Fitting a miniprotein to a Dendrobium dioxygenase domain

A phenylalanine, flanked along its strand by other aromatic residues, marked the middle of the binding site on this Fe2OG dioxygenase domain-containing protein from Dendrobium. The binder was a 76-residue miniprotein.

Target sequence: MISKSLGLEFEKLYDIFKGGIQYFRFNYYPPCPSPEKVFGLCPHSDPVGLTILLQVNDLQGLQIRRKGRWLPVEVIPGAFIVNIGDIIEILCNGKYKSIVHRAVVNNEKERLSVAGFHSLNIGDLVGPIAEIVKGDELLYKSLQFEEYFKQVLASKLEGKTIIDHMKLDK

Starting binder: MLLAFLASSSTPFTDTIDVLPFRDENGRRKALVKTHPAASGKVPLEVRKVTDSDDGDDVVRLELESIRGRVFRFEL

Computed backbone of the complex, before any changes:
């Protein structure tokens, strides 16, 4: 049987975030004399639901981790990059995994990026959605968004450390 | 919660500005702005101007200037 398109599931997930908290992070990377010695941003996943990223100028710096490798994300002028965050991984019971990414710096040119973070709201539950789990084994805890966010604030953005606290022990 | 931002990844060279748009009690669109300058102590990206939405449209305007003298403008 051929599954339904990913577009229908994404639309339903996006609707969950439409009424949620949104905020923006502007990251500025000045030219760095020794770019190989530093990160612009250390490897991490985003602890929100969705990240919509604008690369303001056309300098490449974003990389994603895939199958043990760091792959550059090509700059397409005017395009947005959509990253799956930790909350979507939790809501989907691990069907979709949040992406580990990093930023590198350049020795000659500055770079500015703008991340739009889309999260849940106060009073929402962060946990697997029953309609998606459908009798599969639960893999993640459920927390009120307020308590989830307290864990985020107490943590440093490093790898998938924040989402690991949401996994059920096996 | 409105004042809570994600922790930033601090490095010696990266400057971060967090912007949380919200509506005040009169429905006006405003923003909380929090700067996280690079550990070097320089301010490579300055917030020049934040303009509330009371200019007849429903946006907050942000004007930033980099240490390289480039000005960036956004509507949120």

That phenylalanine was the target's F26. In the starting model, the binder's first strand paired with the target's F24, F26 and Y28 through backbone hydrogen bonds. Other binder strands covered those rings, and the N-terminal loop reached a target helix at F149, V152 and L153.

Nothing was measured in a laboratory: every structure and every outcome was a computed prediction. Each round changed binder residues in the baseline, the best design up to that point.

Round 1. The changes were T14L, L20I and S66Y. T14 had touched the target's Y29 and hydrogen-bonded to its G40 backbone, L20 had rested on target Y23, and S66 had met target Y28 and hydrogen-bonded to E110. Predicted binding was weaker, and the starting design remained the baseline. I20 kept its contact and Y66 found a hydrogen bond to target Y28, but the bonds to G40 and E110 disappeared. Losing those small hydroxyl side chains may have cost more than the added bulk returned.

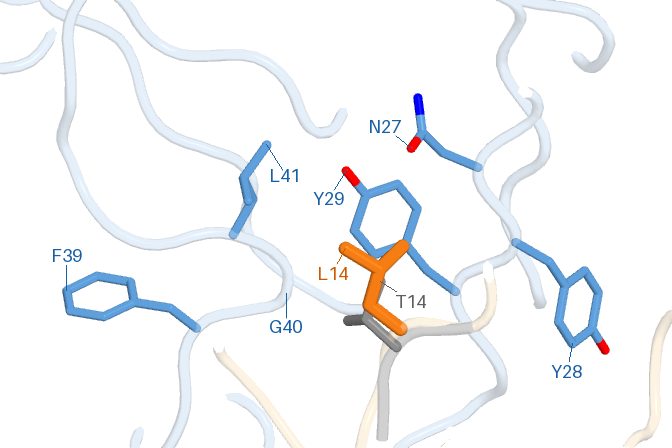
T14L near target N27, Y29 and G40, with the old side chain gray, the new one orange and target residues blue. The close-ups each come from a single predicted structure, whose polar contacts are dashed; the description keeps to bonds found in a majority of the models.

Round 2. D15E and I17V altered residues whose backbones paired with the target's Y28 and F26, while R70F replaced an arginine that grazed target N57 and E110. The variant was predicted to bind worse and was dropped. Strand pairing survived, but binder T16 and S66 lost their hydrogen bonds to target N27 and E110. Adding acid and removing a positive charge may also have suited the acidic E110 poorly.

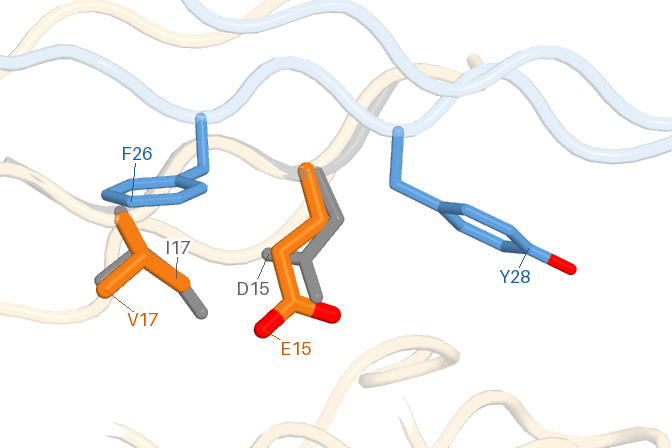
D15E and I17V with target F26 and Y28.

Round 3. I17L and D18N fell in the pairing strand, where I17 had bonded to the target's F26 backbone and D18 had formed a salt bridge with its R25. F74M replaced a ring lying against target F26, V56, L112 and V114. Predicted binding was far weaker, so the baseline stood. L17 gained packing on F26, but N18 offered R25 only a neutral hydrogen bond, and M74 no longer reached L112 or V114. Both the lost charge pair and the poorer hydrophobic filling were plausible causes.

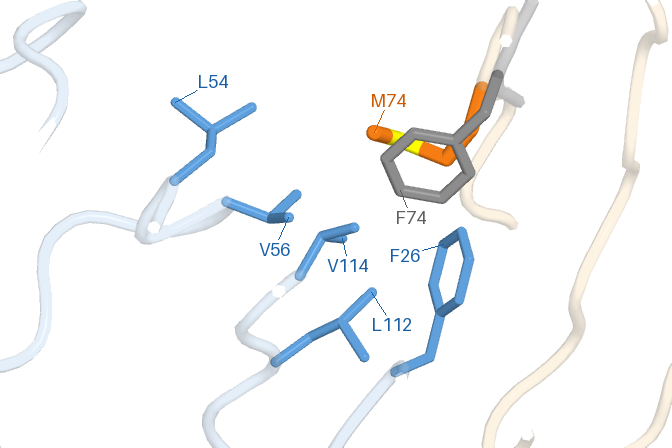
F74M among target F26, V56, L112 and V114.

Round 4. Three phenylalanines were exchanged in F5L, F13Y and F72W. F5 had brushed the target's F149 and L153, F13 had lain on its C32 and V38, and F72 on its V56 and L112. This design was predicted to bind better and became the baseline. L5 remained marginal and Y13 kept only V38, whereas W72 held its old partners and added target Y28. The larger indole, bridging the aromatic strand and the neighbouring hydrophobic patch, was the likeliest contributor, although it was not tested alone.

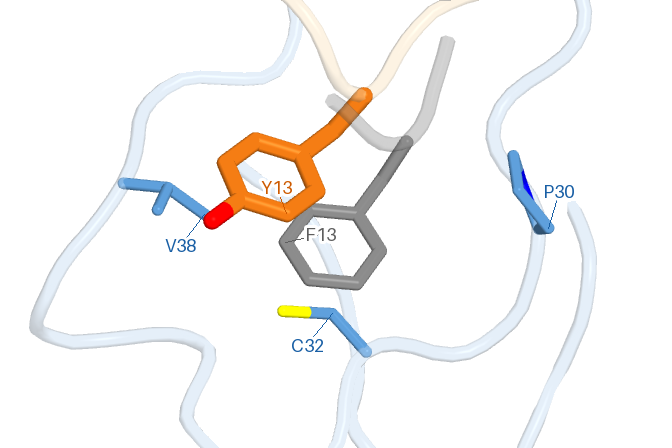
F13Y beside target P30, C32 and V38.

Round 5. P44A and L45H changed two residues that covered the target's Y28, with P44 also touching its P30. F74M again replaced the ring over target F26, V56, L112 and V114. The result was weaker predicted binding, and the changes were discarded. The binder shifted, A44 and H45 made no lasting contact, and M74 touched only target F24 and F26. A new salt bridge from binder R70 to target E110 apparently could not offset the lost nonpolar packing.

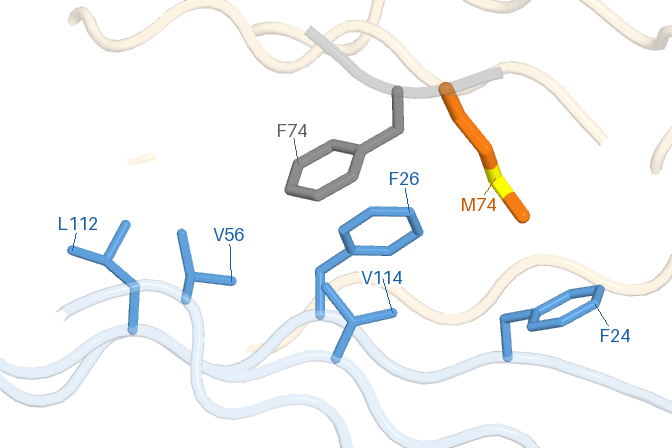
F74M with target F24, F26, V56, L112 and V114.

Round 6. I17Q, at the backbone pairing with target F26, was combined with P44W, at the proline against target Y28, and F74M, at the ring in the hydrophobic patch. The design was predicted to bind far worse and was set aside. No reliable pose emerged, so its contacts could not be read. Every variant carrying M74 had now lost ground, which suggested a need for the ring, though other changes had always accompanied it.

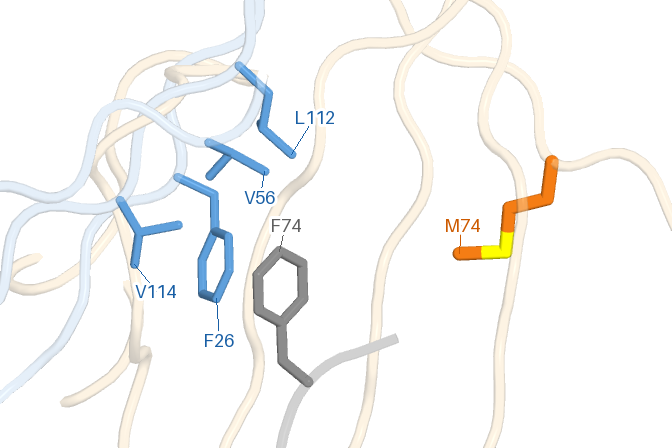
F74M near target F26, V56, L112 and V114, with the variant laid onto the earlier design's pose.

Round 7. The next changes were L3F, D15Q and L76I. L3 had leaned on the target's F149, D15 had paired with and packed against its Y28, and L76 had touched its F24. Predicted binding was stronger, and all three entered the baseline. F3 only skimmed target R25, Q15 kept the backbone pairing and I76 stayed on F24. Elsewhere, binder L5 gained target V152 and W72 gained E110. Removing a negative charge may have helped, as may the resettled N-terminal loop, but the contacts singled out no cause.

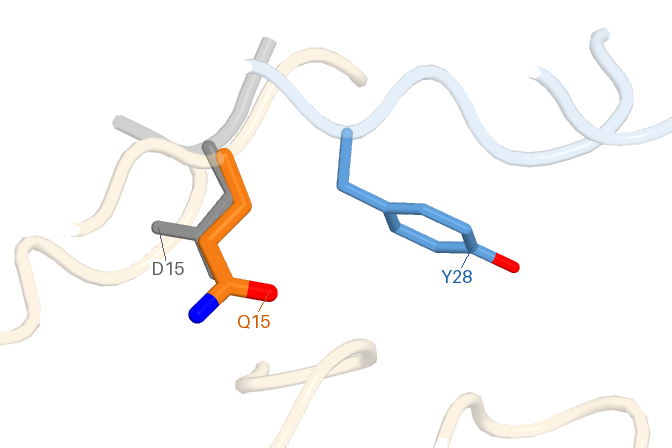
D15Q beside target Y28.

Round 8. T16V, V19I and I67T followed. T16 had lain on the target's R25 and N27, V19 had paired with its F24 and packed on F26, and I67 had grazed its Y28. The variant was predicted to bind worse and was not kept. I19 reproduced the valine's contacts, while V16 lost N27 and T67 drew away from the target. Threonine's hydroxyl probably suited the polar R25 and N27 better than a methyl group did.

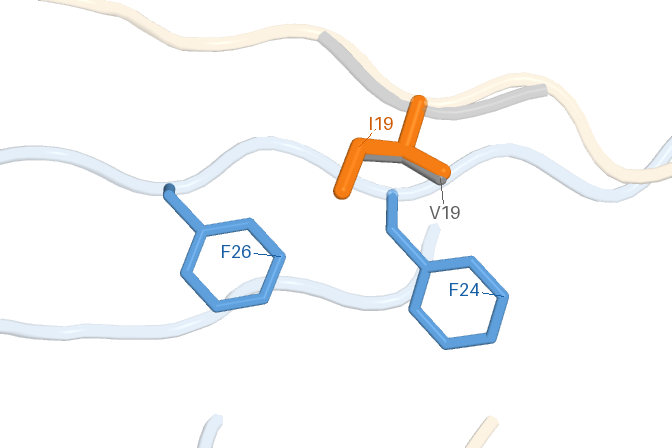
V19I with target F24 and F26.

Round 9. A7S and S8F altered loop residues that had lightly touched the target's R25 and its K156 and L157, respectively. V19N replaced the valine against target F26. Predicted binding was much weaker, leaving the baseline as it was. S7 stayed peripheral and F8 found no stable partner. N19 kept its backbone bond to target F24 but lost the packing on F26, probably because a polar amide was a poor neighbour for that ring.

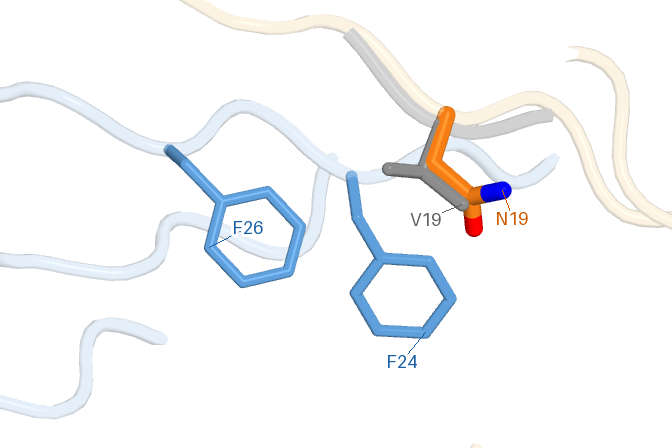
V19N with target F24 and F26.

Round 10. This round combined T11A, Q15F and L20W. T11 had rested on the target's F39 and G40, Q15 had paired with its Y28, and L20 had brushed its Q22 and Y23. The combination was predicted to bind worse and was dropped. A11 moved to target L41, F15 added nothing to the backbone pairing, and W20 spread over target I21 and Y23. That extra surface may have been outweighed by the lost contacts with F39 and G40, and by binder L5 leaving target V152.

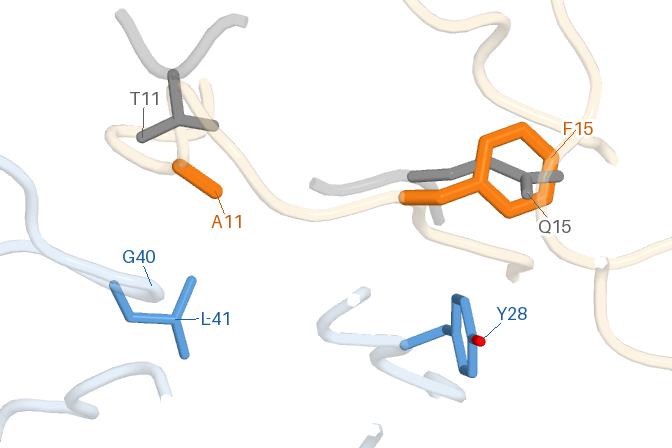
T11A and Q15F near target Y28, G40 and L41, with the old binder laid onto the new pose.

Round 11. L2V shortened a residue touching the target's I21 and F149, while I67L and R70K changed residues at the fringes of its Y28 and E110. Predicted binding was weaker, and the baseline held. V2 kept only I21, L67 made no lasting contact, and K70 remained marginal. Binder R68 also lost its hydrogen bond to the target's E108 backbone. Several small losses may have added up.

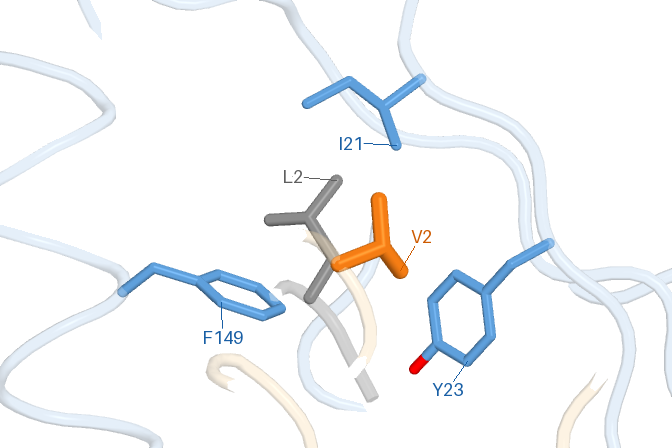
L2V near target I21, Y23 and F149.

Round 12. L6F replaced a leucine on the target's R25, Q15D restored the aspartate opposite its Y28, and W72Y replaced the indole spanning its Y28, V56, E110 and L112. The design was predicted to bind worse and was not carried forward. F6 had no stable partner, and D15 packed on Y28 again. Y72 hydrogen-bonded to target N57 and E110 but gave up Y28. The result fitted a preference for tryptophan at 72, a neutral residue at 15, or both.

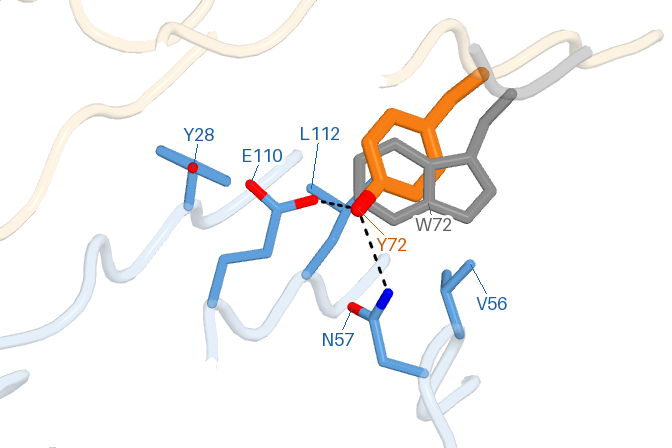
W72Y among target Y28, V56, N57, E110 and L112.

Round 13. A7L, Y13F and T14S all lay in the N-terminal loop. A7 had skimmed the target's R25, Y13 had lain on its C32 and P33, and T14 had touched its Y29 and bonded to G40. Predicted binding was about the same, so the baseline was retained. L7 engaged target Y23 and R25, and F13 spread across target P30, P31, C32, V38 and V105, without evident benefit. S14 preserved the bond to G40, suggesting that either small hydroxyl residue could serve there.

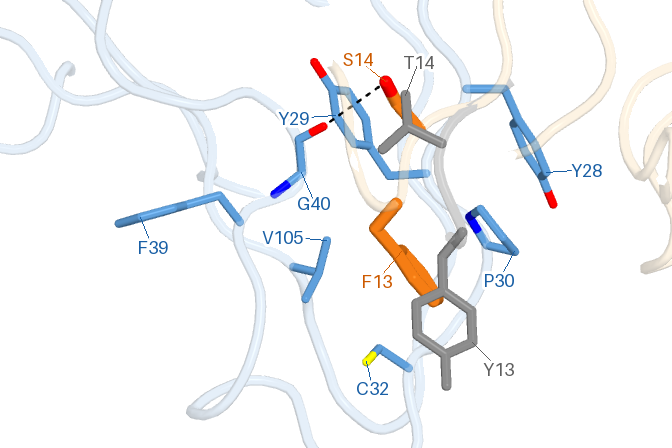
Y13F and T14S near target Y29, P30, C32, G40 and V105.

Round 14. L2F, Y13P and I76L changed residues that had touched, in turn, the target's I21 and F149, its C32 and P33, and its F24. Predicted binding hardly moved, and none was adopted. F2 lost steady contact, P13 settled on target V38 and L76 stayed on F24, while binder T11 gained contacts with target F39 and C42. These peripheral positions seemed tolerant, with neither L2 nor a ring at 13 indispensable.

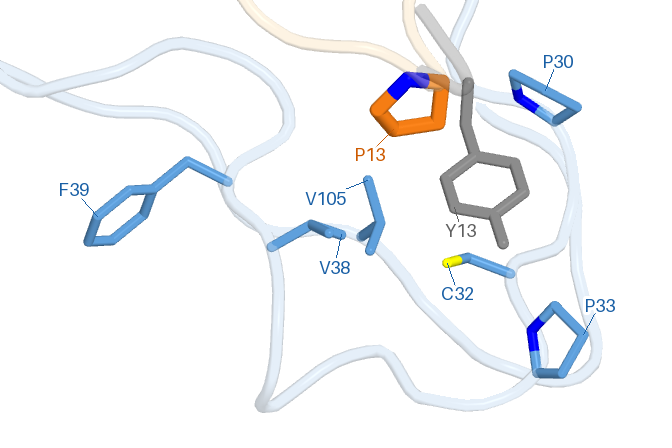
Y13P near target C32, P33 and V38.

Round 15. The changes were L5F, L6F and S66T. L5 had packed against the target's Y23, F149 and V152, L6 against its R25, and S66 against its Y28 with a hydrogen bond to E110. The variant was predicted to bind about as well as the baseline, which stayed in place. F5 kept only Y23, but F6 nestled among target Y23, R25, P47, V48, F117, V152 and L157, unlike in round 12. T66 retained Y28 and lost the E110 bond, while binder R70 gained a salt bridge to E110. Gains and losses may have cancelled.

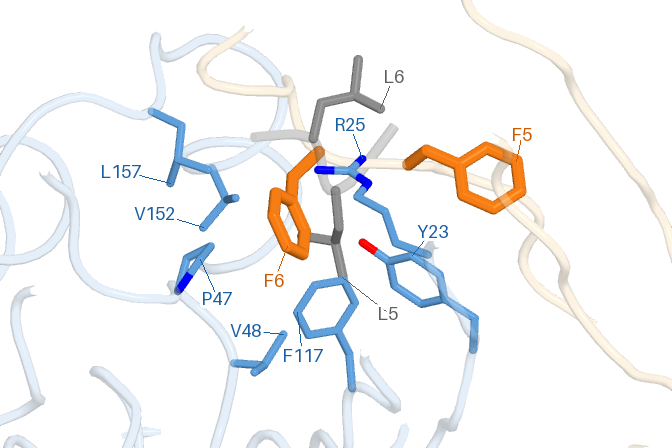
L5F and L6F near target Y23, R25, V48, F117 and V152.

Round 16. A4G changed a residue grazing the target's L153, L62Q a leucine on its F26, and S66F the serine at its Y28 and E110. Far weaker binding was predicted, and the variant was rejected. The pose shifted, G4 only brushed target F149, and neither Q62 nor F66 held a contact. Binder P44 and L45 also left target Y28. A polar group beside F26 and a bulky ring beside Y28 could each have unseated the binder.

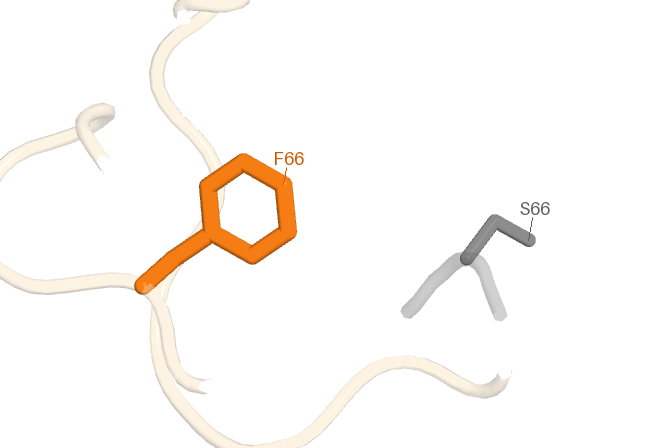
S66F, with the old binder laid onto the new pose and no target residue close enough to be drawn.

The best design overall came from round 7 and carried L3F, F5L, F13Y, D15Q, F72W and L76I. It was predicted to bind far better than the start, with a confidently modelled interface.

Final binder: MLFALLASSSTPYTQTIDVLPFRDENGRRKALVKTHPAASGKVPLEVRKVTDSDDGDDVVRLELESIRGRVWRFEI

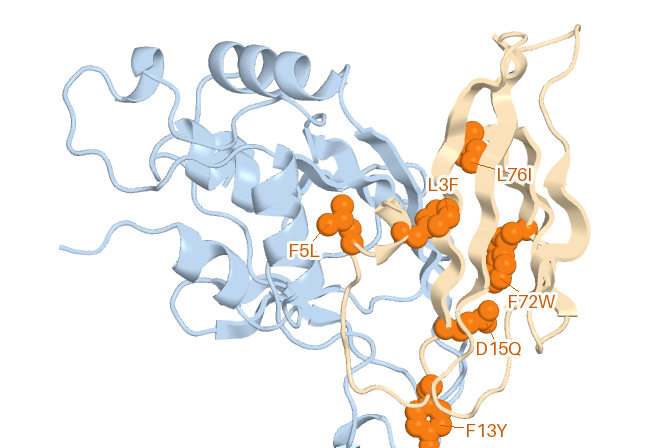
The whole final complex, with the target pale blue, the binder pale orange and side chains that differ from the start as orange spheres.

The predictions favored a binder that paired its backbone, at positions 15, 17 and 19, with the target's Y28, F26 and F24, and then covered those rings with nonpolar side chains. Binder V19, L62, L64 and F74 enclosed F26, with F74 also filling the patch of target V56, L112 and V114. Binder P44, L45 and the broad W72 covered Y28. The favored polar partners were an aspartate at 18 for target R25, a threonine at 16 for R25 and N27, a small hydroxyl residue at 14 for G40, and a small residue at 66 beside E110. Glutamine at 15 and isoleucine at 17 were present in the best design, while positions 2, 5, 13 and 76 allowed some variety.

Because changes always came in groups, each preference remained an inference. The predictions argued against polar side chains facing target F26, methionine at binder position 74, aromatic bulk at 66 and loss of the salt bridge to target R25. Extra contacts from the N-terminal loop did not in themselves bring stronger predicted binding.